User: The target is WD repeat and FYVE domain-containing protein 2, from Hemiptera.

Target sequence: MAAQIKPGPSSSNDKFNSSRKPVLLAKLEGCSDNVNKAIIIPETDGVISVSSDRSVRVWLKRDSGQYWPSICNYLPSPAVDLFYRPISRQLFVGQENGTISEFILEEDFNRMEPVGDILAHYGRITGMIWTEVAIDGTEEQWILSTSRDKRFQYHNAKNGNPIGPPFVCAAWCTSLEYPLN

Starting minibinder sequence: MRIFKIKAFMVMTPNKIKTFLFNPETGNLYEMPAAPVETEEDLRREEEVLRPVVEKLIKEEEQ

Structure prediction before any mutation:
């Protein structure tokens, strides 16, 4: 529809742009509670999901095109947010209790190694943002986290230490799910 | 306040975007037919196309 309304010269003169219909690939089952977030693994088209049942799951795409469970790991608290860094295979999982857990996914995505936890907040993680900063010629990697405890907090991604004091946000500390990614 | 049920993920490749739509309440994972994307403007065009597609998909899943 939009492609038909918006005359695009595009490298694809797709006659069905306005009729591009989503194709159901899979139904990712197994979680006994809401799946709070999921992402596509760029390397494999697999899926990483986090759930209120405390699971972090990885599904991998089989040669048949069907998705199959590869990893199921449980955290101490409901898993509510995640972000994944493809270049390093780092996975960060935000939890209801305010903890951010870090894992490294192995190259075949059949196992994740725990790296450590950041006790970032006293309430549900509502967002995590990766930030790279240059300090006196040295690049550092920081995580900015938000929470229902109404605080924003930077942490050093390498050692998990807080950077500066937390600050209180006057605006909403949640993100819109649609159409965000 | 509306409940937002579907998340879209865009995975950039050298000359196209793979876009996936996920409904966390049902576990349904969808893939959009691939769209060639070469510029930042093409990304914005794709985002515009996704909104009505997602809205329609939400209605279909609620029925």

Model: All structures and binding effects discussed here are computed predictions, not measurements.

User: The first step changes the binder by E31Q. How does it fare?

Model: It is far superior to the starting design by the score. Glutamate and glutamine at this strand position both form a backbone hydrogen bond with target V23 and pack against target L25. Nearby, binder L29 trades target L25 for L28 and V47, while binder F22 and T26 each lose a contact. Removing a charge beside a nonpolar side chain may help, though the unchanged contacts at position 31 don't establish why. This design becomes the template for further changes.

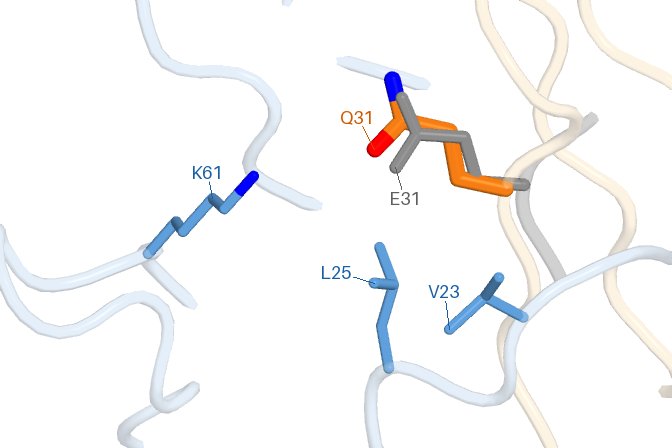
E31Q beside target V23, L25 and K61, with the old side chain gray, the new one orange and target residues blue. These views use one predicted model apiece and draw its polar contacts as dashes; only those that persist from model to model count as bonds in the text.

User: What does G27K+M32F+P33E do?

Model: The result is inferior by the score, so the template stays. Binder G27 has a backbone hydrogen bond with target L28, whereas K27 meets target D33 and N34. The binder shifts: F32 and E33 leave target R20, with F32 lying against target P22, V23 and L24, and E33 bonding to the backbone of target V23. This suggests disturbed strand pairing, but no single change can be blamed.

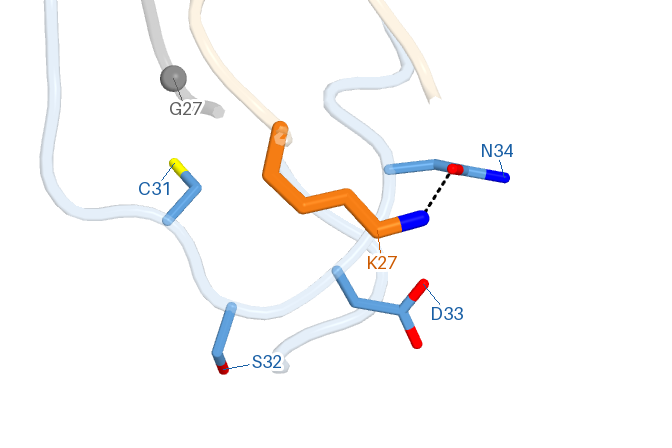
G27K near target C31, S32, D33 and N34, with the old binder laid onto the new pose.

User: How about L29V?

Model: By the score it is far inferior, and leucine stays. Valine keeps the backbone hydrogen bonds to target L25 and A26 and still touches target L28, but no longer reaches target V47 and Y67. Binder F9 and V11 also lose target I40. The shorter side chain probably underfills this hydrophobic patch.

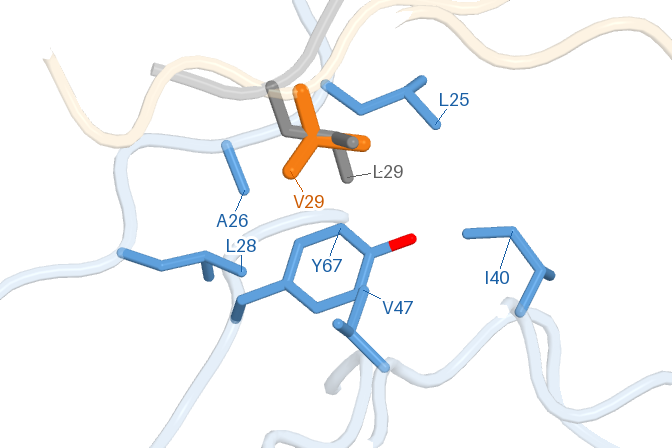
L29V among target L25, A26, L28, I40, V47 and Y67.

User: What happens with K18Q+E38Q+R45A?

Model: This step is far inferior by the score and is dropped. In the template's loops, K18 forms a salt bridge with target D45, E38 grazes target K15, and R45 rests on target F16. The variant cannot be placed reliably, so its contacts are unknown. Losing the charge that pairs with target D45 is one plausible cause.

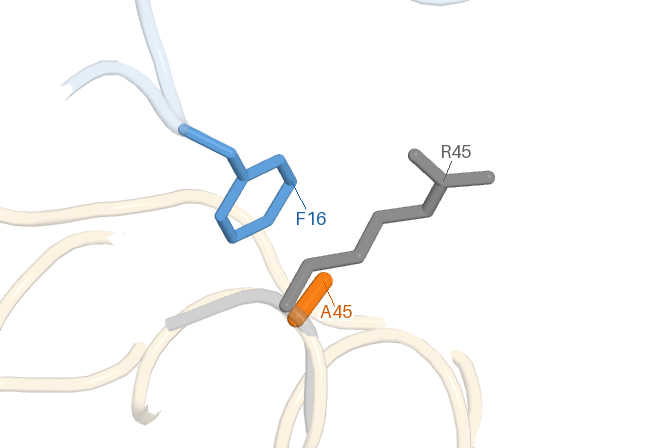
R45A beside target F16, with the variant laid onto the earlier design's pose.

User: And N15D+T26S+Q31E?

Model: It is inferior by the score, so the template keeps Q31. Binder position 15 has no stable contact either way, and position 26 still only brushes target K27. The restored E31 keeps its contacts with target V23 and L25 and adds a salt bridge to target K61. An extra salt bridge thus need not improve a design. The result fits a preference for neutral glutamine, although the other changes may contribute.

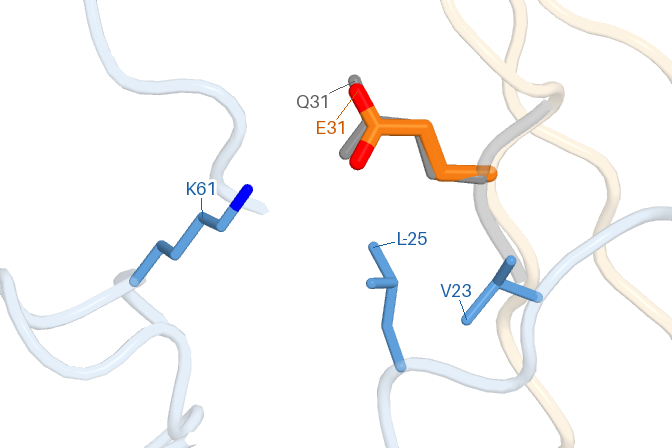
Q31E with target V23, L25 and K61.

User: What comes of D42E+R45E+E46T?

Model: It proves far superior by the score and becomes the template, with Q31 retained. Before, all three loop residues lie against target F16, while binder D42 pairs with target K15 and binder E46 with target R20. Afterward, E45 takes over the salt bridge to target R20, and E42 and T46 make no lasting contact.

The binder also repositions. Its F9 leaves target A38, I39 and I40, its M10 settles on target K37 and A38, and its M1 reaches target P42. Moving the negative charge may favor this new packing, but the three changes are not tested separately.

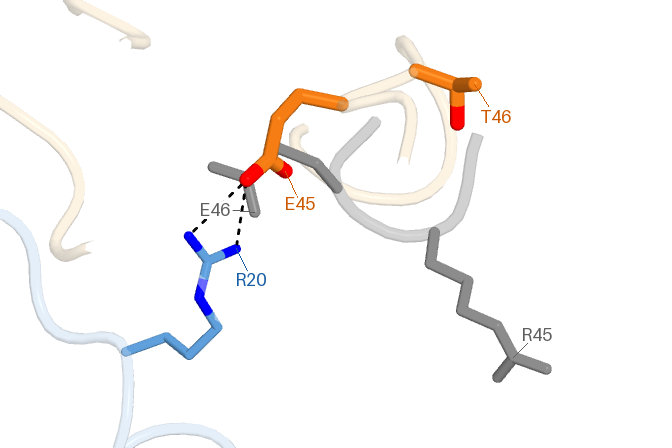
E46T and R45E near target R20, with the old binder laid onto the new pose.

User: How does P24L+T46E+K56E compare?

Model: It comes out far inferior by the score and is not kept. Binder L24 touches target V35 as the proline does, and helix position 56 has no persistent contact in either form. The restored E46 again pairs with target R20. The binder shifts, its F9 returning to target A38, I39 and I40 while its M1 and M10 lose their new contacts. Glutamate at 46 may pull it toward the earlier arrangement, though that change is not isolated.

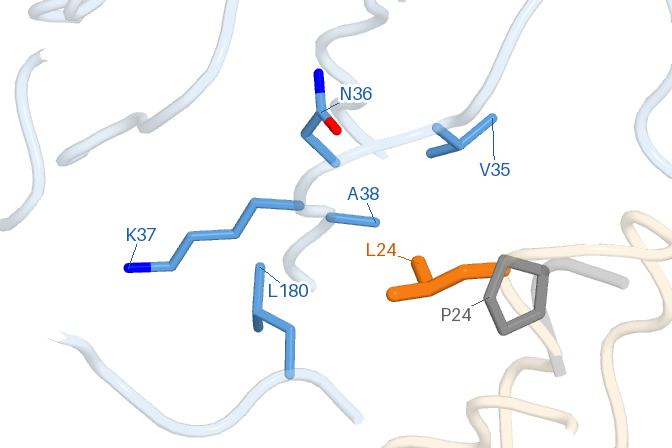
P24L with target V35, N36, K37, A38 and L180.

User: What about L21K+L29E+L57R?

Model: The score rates it far inferior, and the leucines stay. In the template, strand residue L21 and helix residue L57 both press on target P22, while binder L29 sits against target L25, L28, V47 and Y67. No dependable pose emerges for the variant. Charged groups are costly to remove from water, so they probably suit these largely nonpolar surfaces poorly.

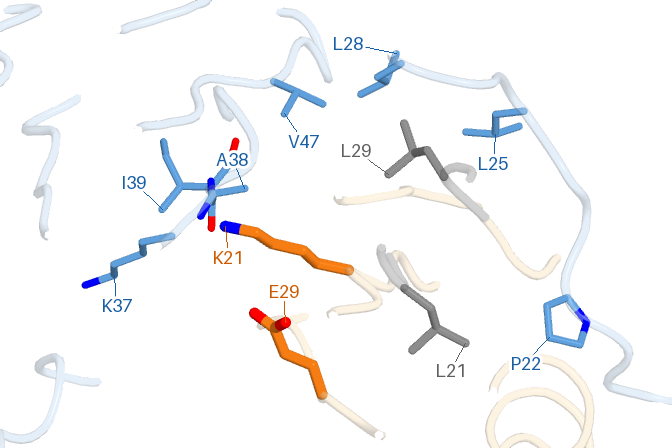
L29E and L21K near target P22, L25, L28 and V47, with the variant laid onto the earlier design's pose.

User: And L21I+L29I+M32F?

Model: This is also far inferior by the score, leaving the template as it is. The changes affect binder L21 on target P22, binder L29 in its hydrophobic patch, and binder M32 on target R20 and P22. The new residues are all nonpolar, yet the variant's placement is uncertain. Shape may matter: isoleucine, like the valine tried at 29, branches close to the backbone. The other two changes could also be responsible.

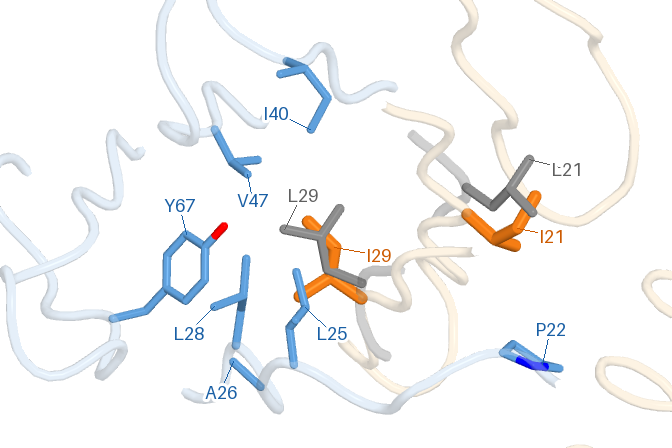
L29I and L21I with target P22, L25, A26, L28, I40, V47 and Y67.

User: Where does L21N+G27P+K56R land?

Model: Far inferior by the score, so it is set aside. In the template, L21 contacts target P22, G27 bonds to the backbone of target L28, and K56 has no regular partner. The variant gives no trustworthy pose. Proline lacks a backbone NH and restricts the chain, which could spoil strand pairing, while asparagine offers less nonpolar surface to target P22.

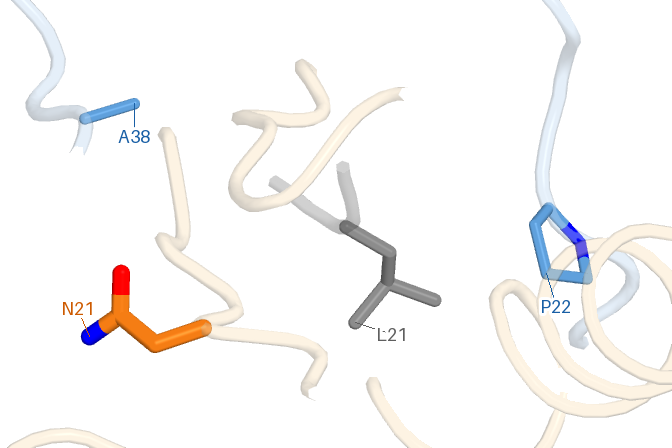
L21N near target P22 and A38, with the variant laid onto the earlier design's pose.

User: What is the effect of M1D+R2K+A34Q?

Model: The design is far inferior by the score and is discarded. Binder M1 lies on target P42, while R2 and A34 only skim target L180 and R20, respectively. None of their replacements holds a contact. The binder moves, its M10 losing target K37 and A38 and its M12 losing target I39. Aspartate is probably a poor substitute for methionine against a proline ring, though its share of the loss is unclear.

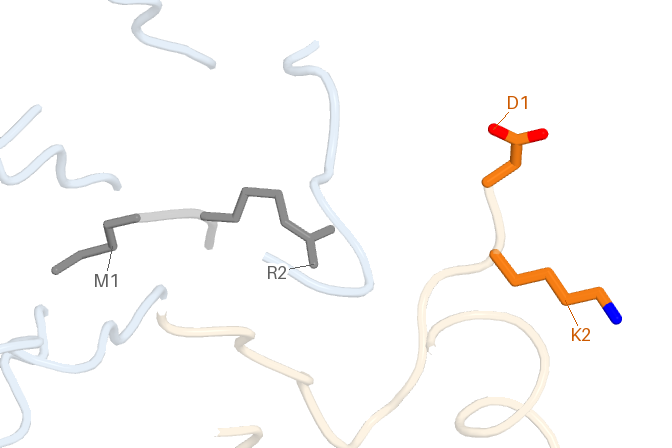
M1D and R2K, with the old binder laid onto the new pose and no target residue near enough to draw.

User: How does N28A do?

Model: It is far inferior by the score, so asparagine remains. In the binder's pairing strand, N28 leans on target L24, whereas A28 touches target K27. The binder shifts, giving up its M1 and M10 contacts as its F9 returns to target A38, I39 and I40. Asparagine may help hold the strand in the position that supports the methionine packing.

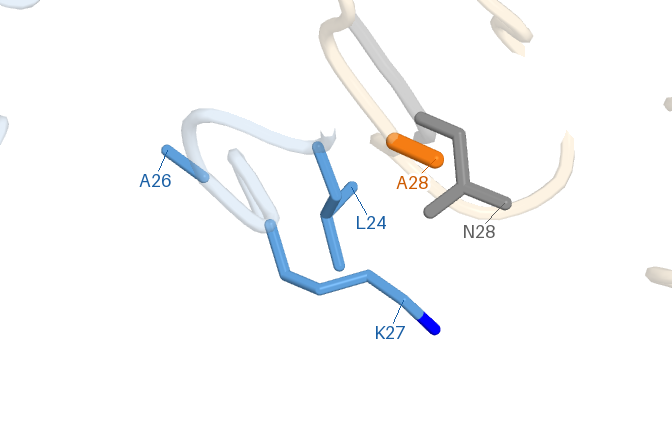
N28A with target L24, A26 and K27.

User: What does K18E give?

Model: A design far inferior by the score, so lysine stays. Binder K18 both packs against target D45 and forms a salt bridge with it, while the E18 variant has no reliable placement. Glutamate would be expected to repel that aspartate. This single change supports a need for positive charge here, consistent with the earlier step containing K18Q.

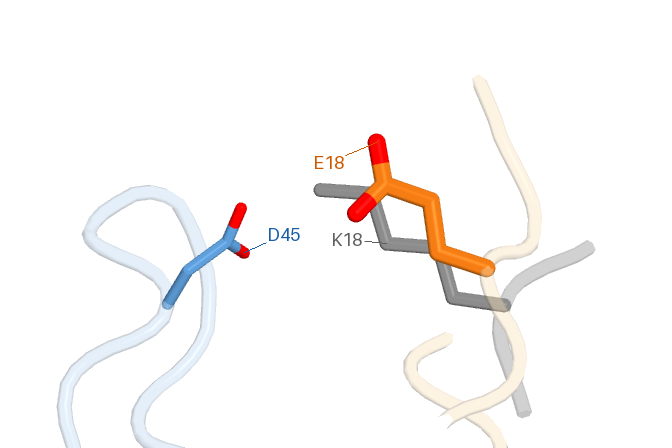
K18E beside target D45.

User: And R2E?

Model: By the score, this step is far inferior and is not carried forward. R2, in the binder's first strand, only grazes target L180, and E2 holds no contact. The pose changes, separating binder M1 from target P42 and binder M10 from target K37 and A38. The charge reversal may act through this repositioning, since the faint contact of R2 doesn't explain so large an effect.

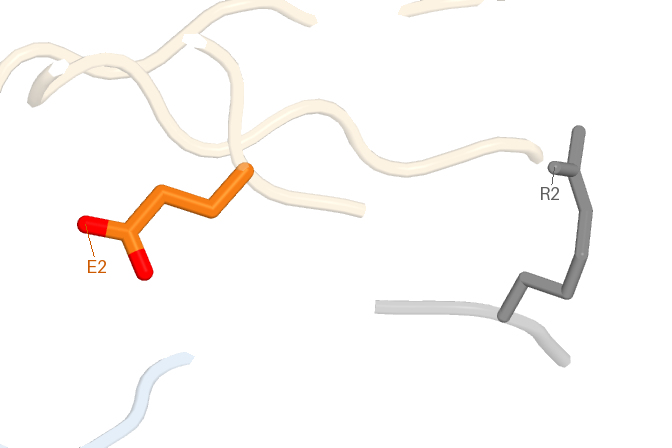
R2E, with the old binder laid onto the new pose and no target residue near enough to draw.

User: What happens with T26A?

Model: It ranks far inferior by the score, and threonine stays. Either residue in this binder loop makes only glancing contact with target K27, so local contacts don't account for the result. Again the binder shifts and loses its M1 and M10 packing, while its F9 meets target I39 and I40 and its V11 meets target P42. Threonine might help shape the loop.

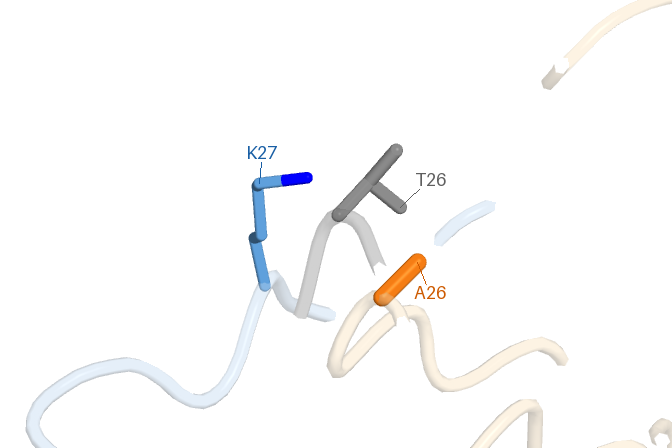
T26A beside target K27.

User: Which design is best overall?

Model: The one carrying E31Q+D42E+R45E+E46T. It is far superior to the start by the score, and its interface is predicted with confidence.

Final sequence: MRIFKIKAFMVMTPNKIKTFLFNPETGNLYQMPAAPVETEEELRETEEVLRPVVEKLIKEEEQ

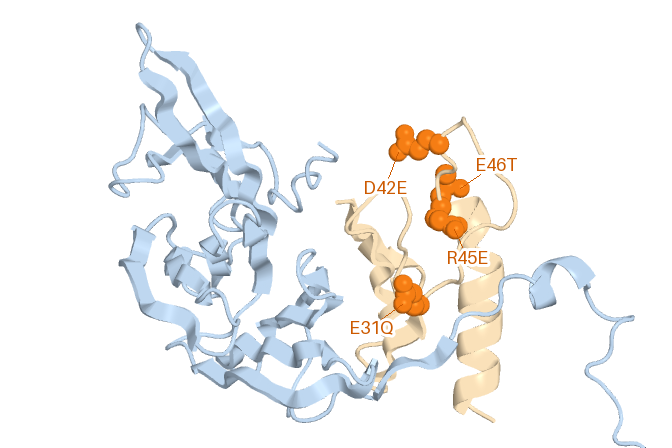
The whole final complex, with the target pale blue, the binder pale orange and side chains that differ from the start as orange spheres.

User: What does this target want from a binder?

Model: The predictions favor a paired strand, with binder G27, L29 and Q31 hydrogen bonding to the backbone of target L28, A26, L25 and V23. Single changes support leucine at 29, which reaches target V47 and Y67, asparagine at 28, and glutamine over glutamate at 31.

They also favor broad nonpolar packing. Binder L21, Y30, M32, V53 and L57 gather around target P22, while binder M1, I3, M10, M12, P14, F20 and F22 cover target K37 to I40 and P42. Two charge pairs complete the modelled interface: binder K18 with target D45, and binder E45 with target R20, the latter supported only as part of a combined change.

The predictions argue against shortening binder L29, reversing the charge of K18 or R2, and putting alanine at 26 or 28. Less certainly, they disfavor replacing binder G27 or placing charges on the nonpolar contacts. Every variant seen to lose the binder's M1 and M10 packing is far inferior by the score, so even residues that hardly touch the target may be worth keeping for the pose they support.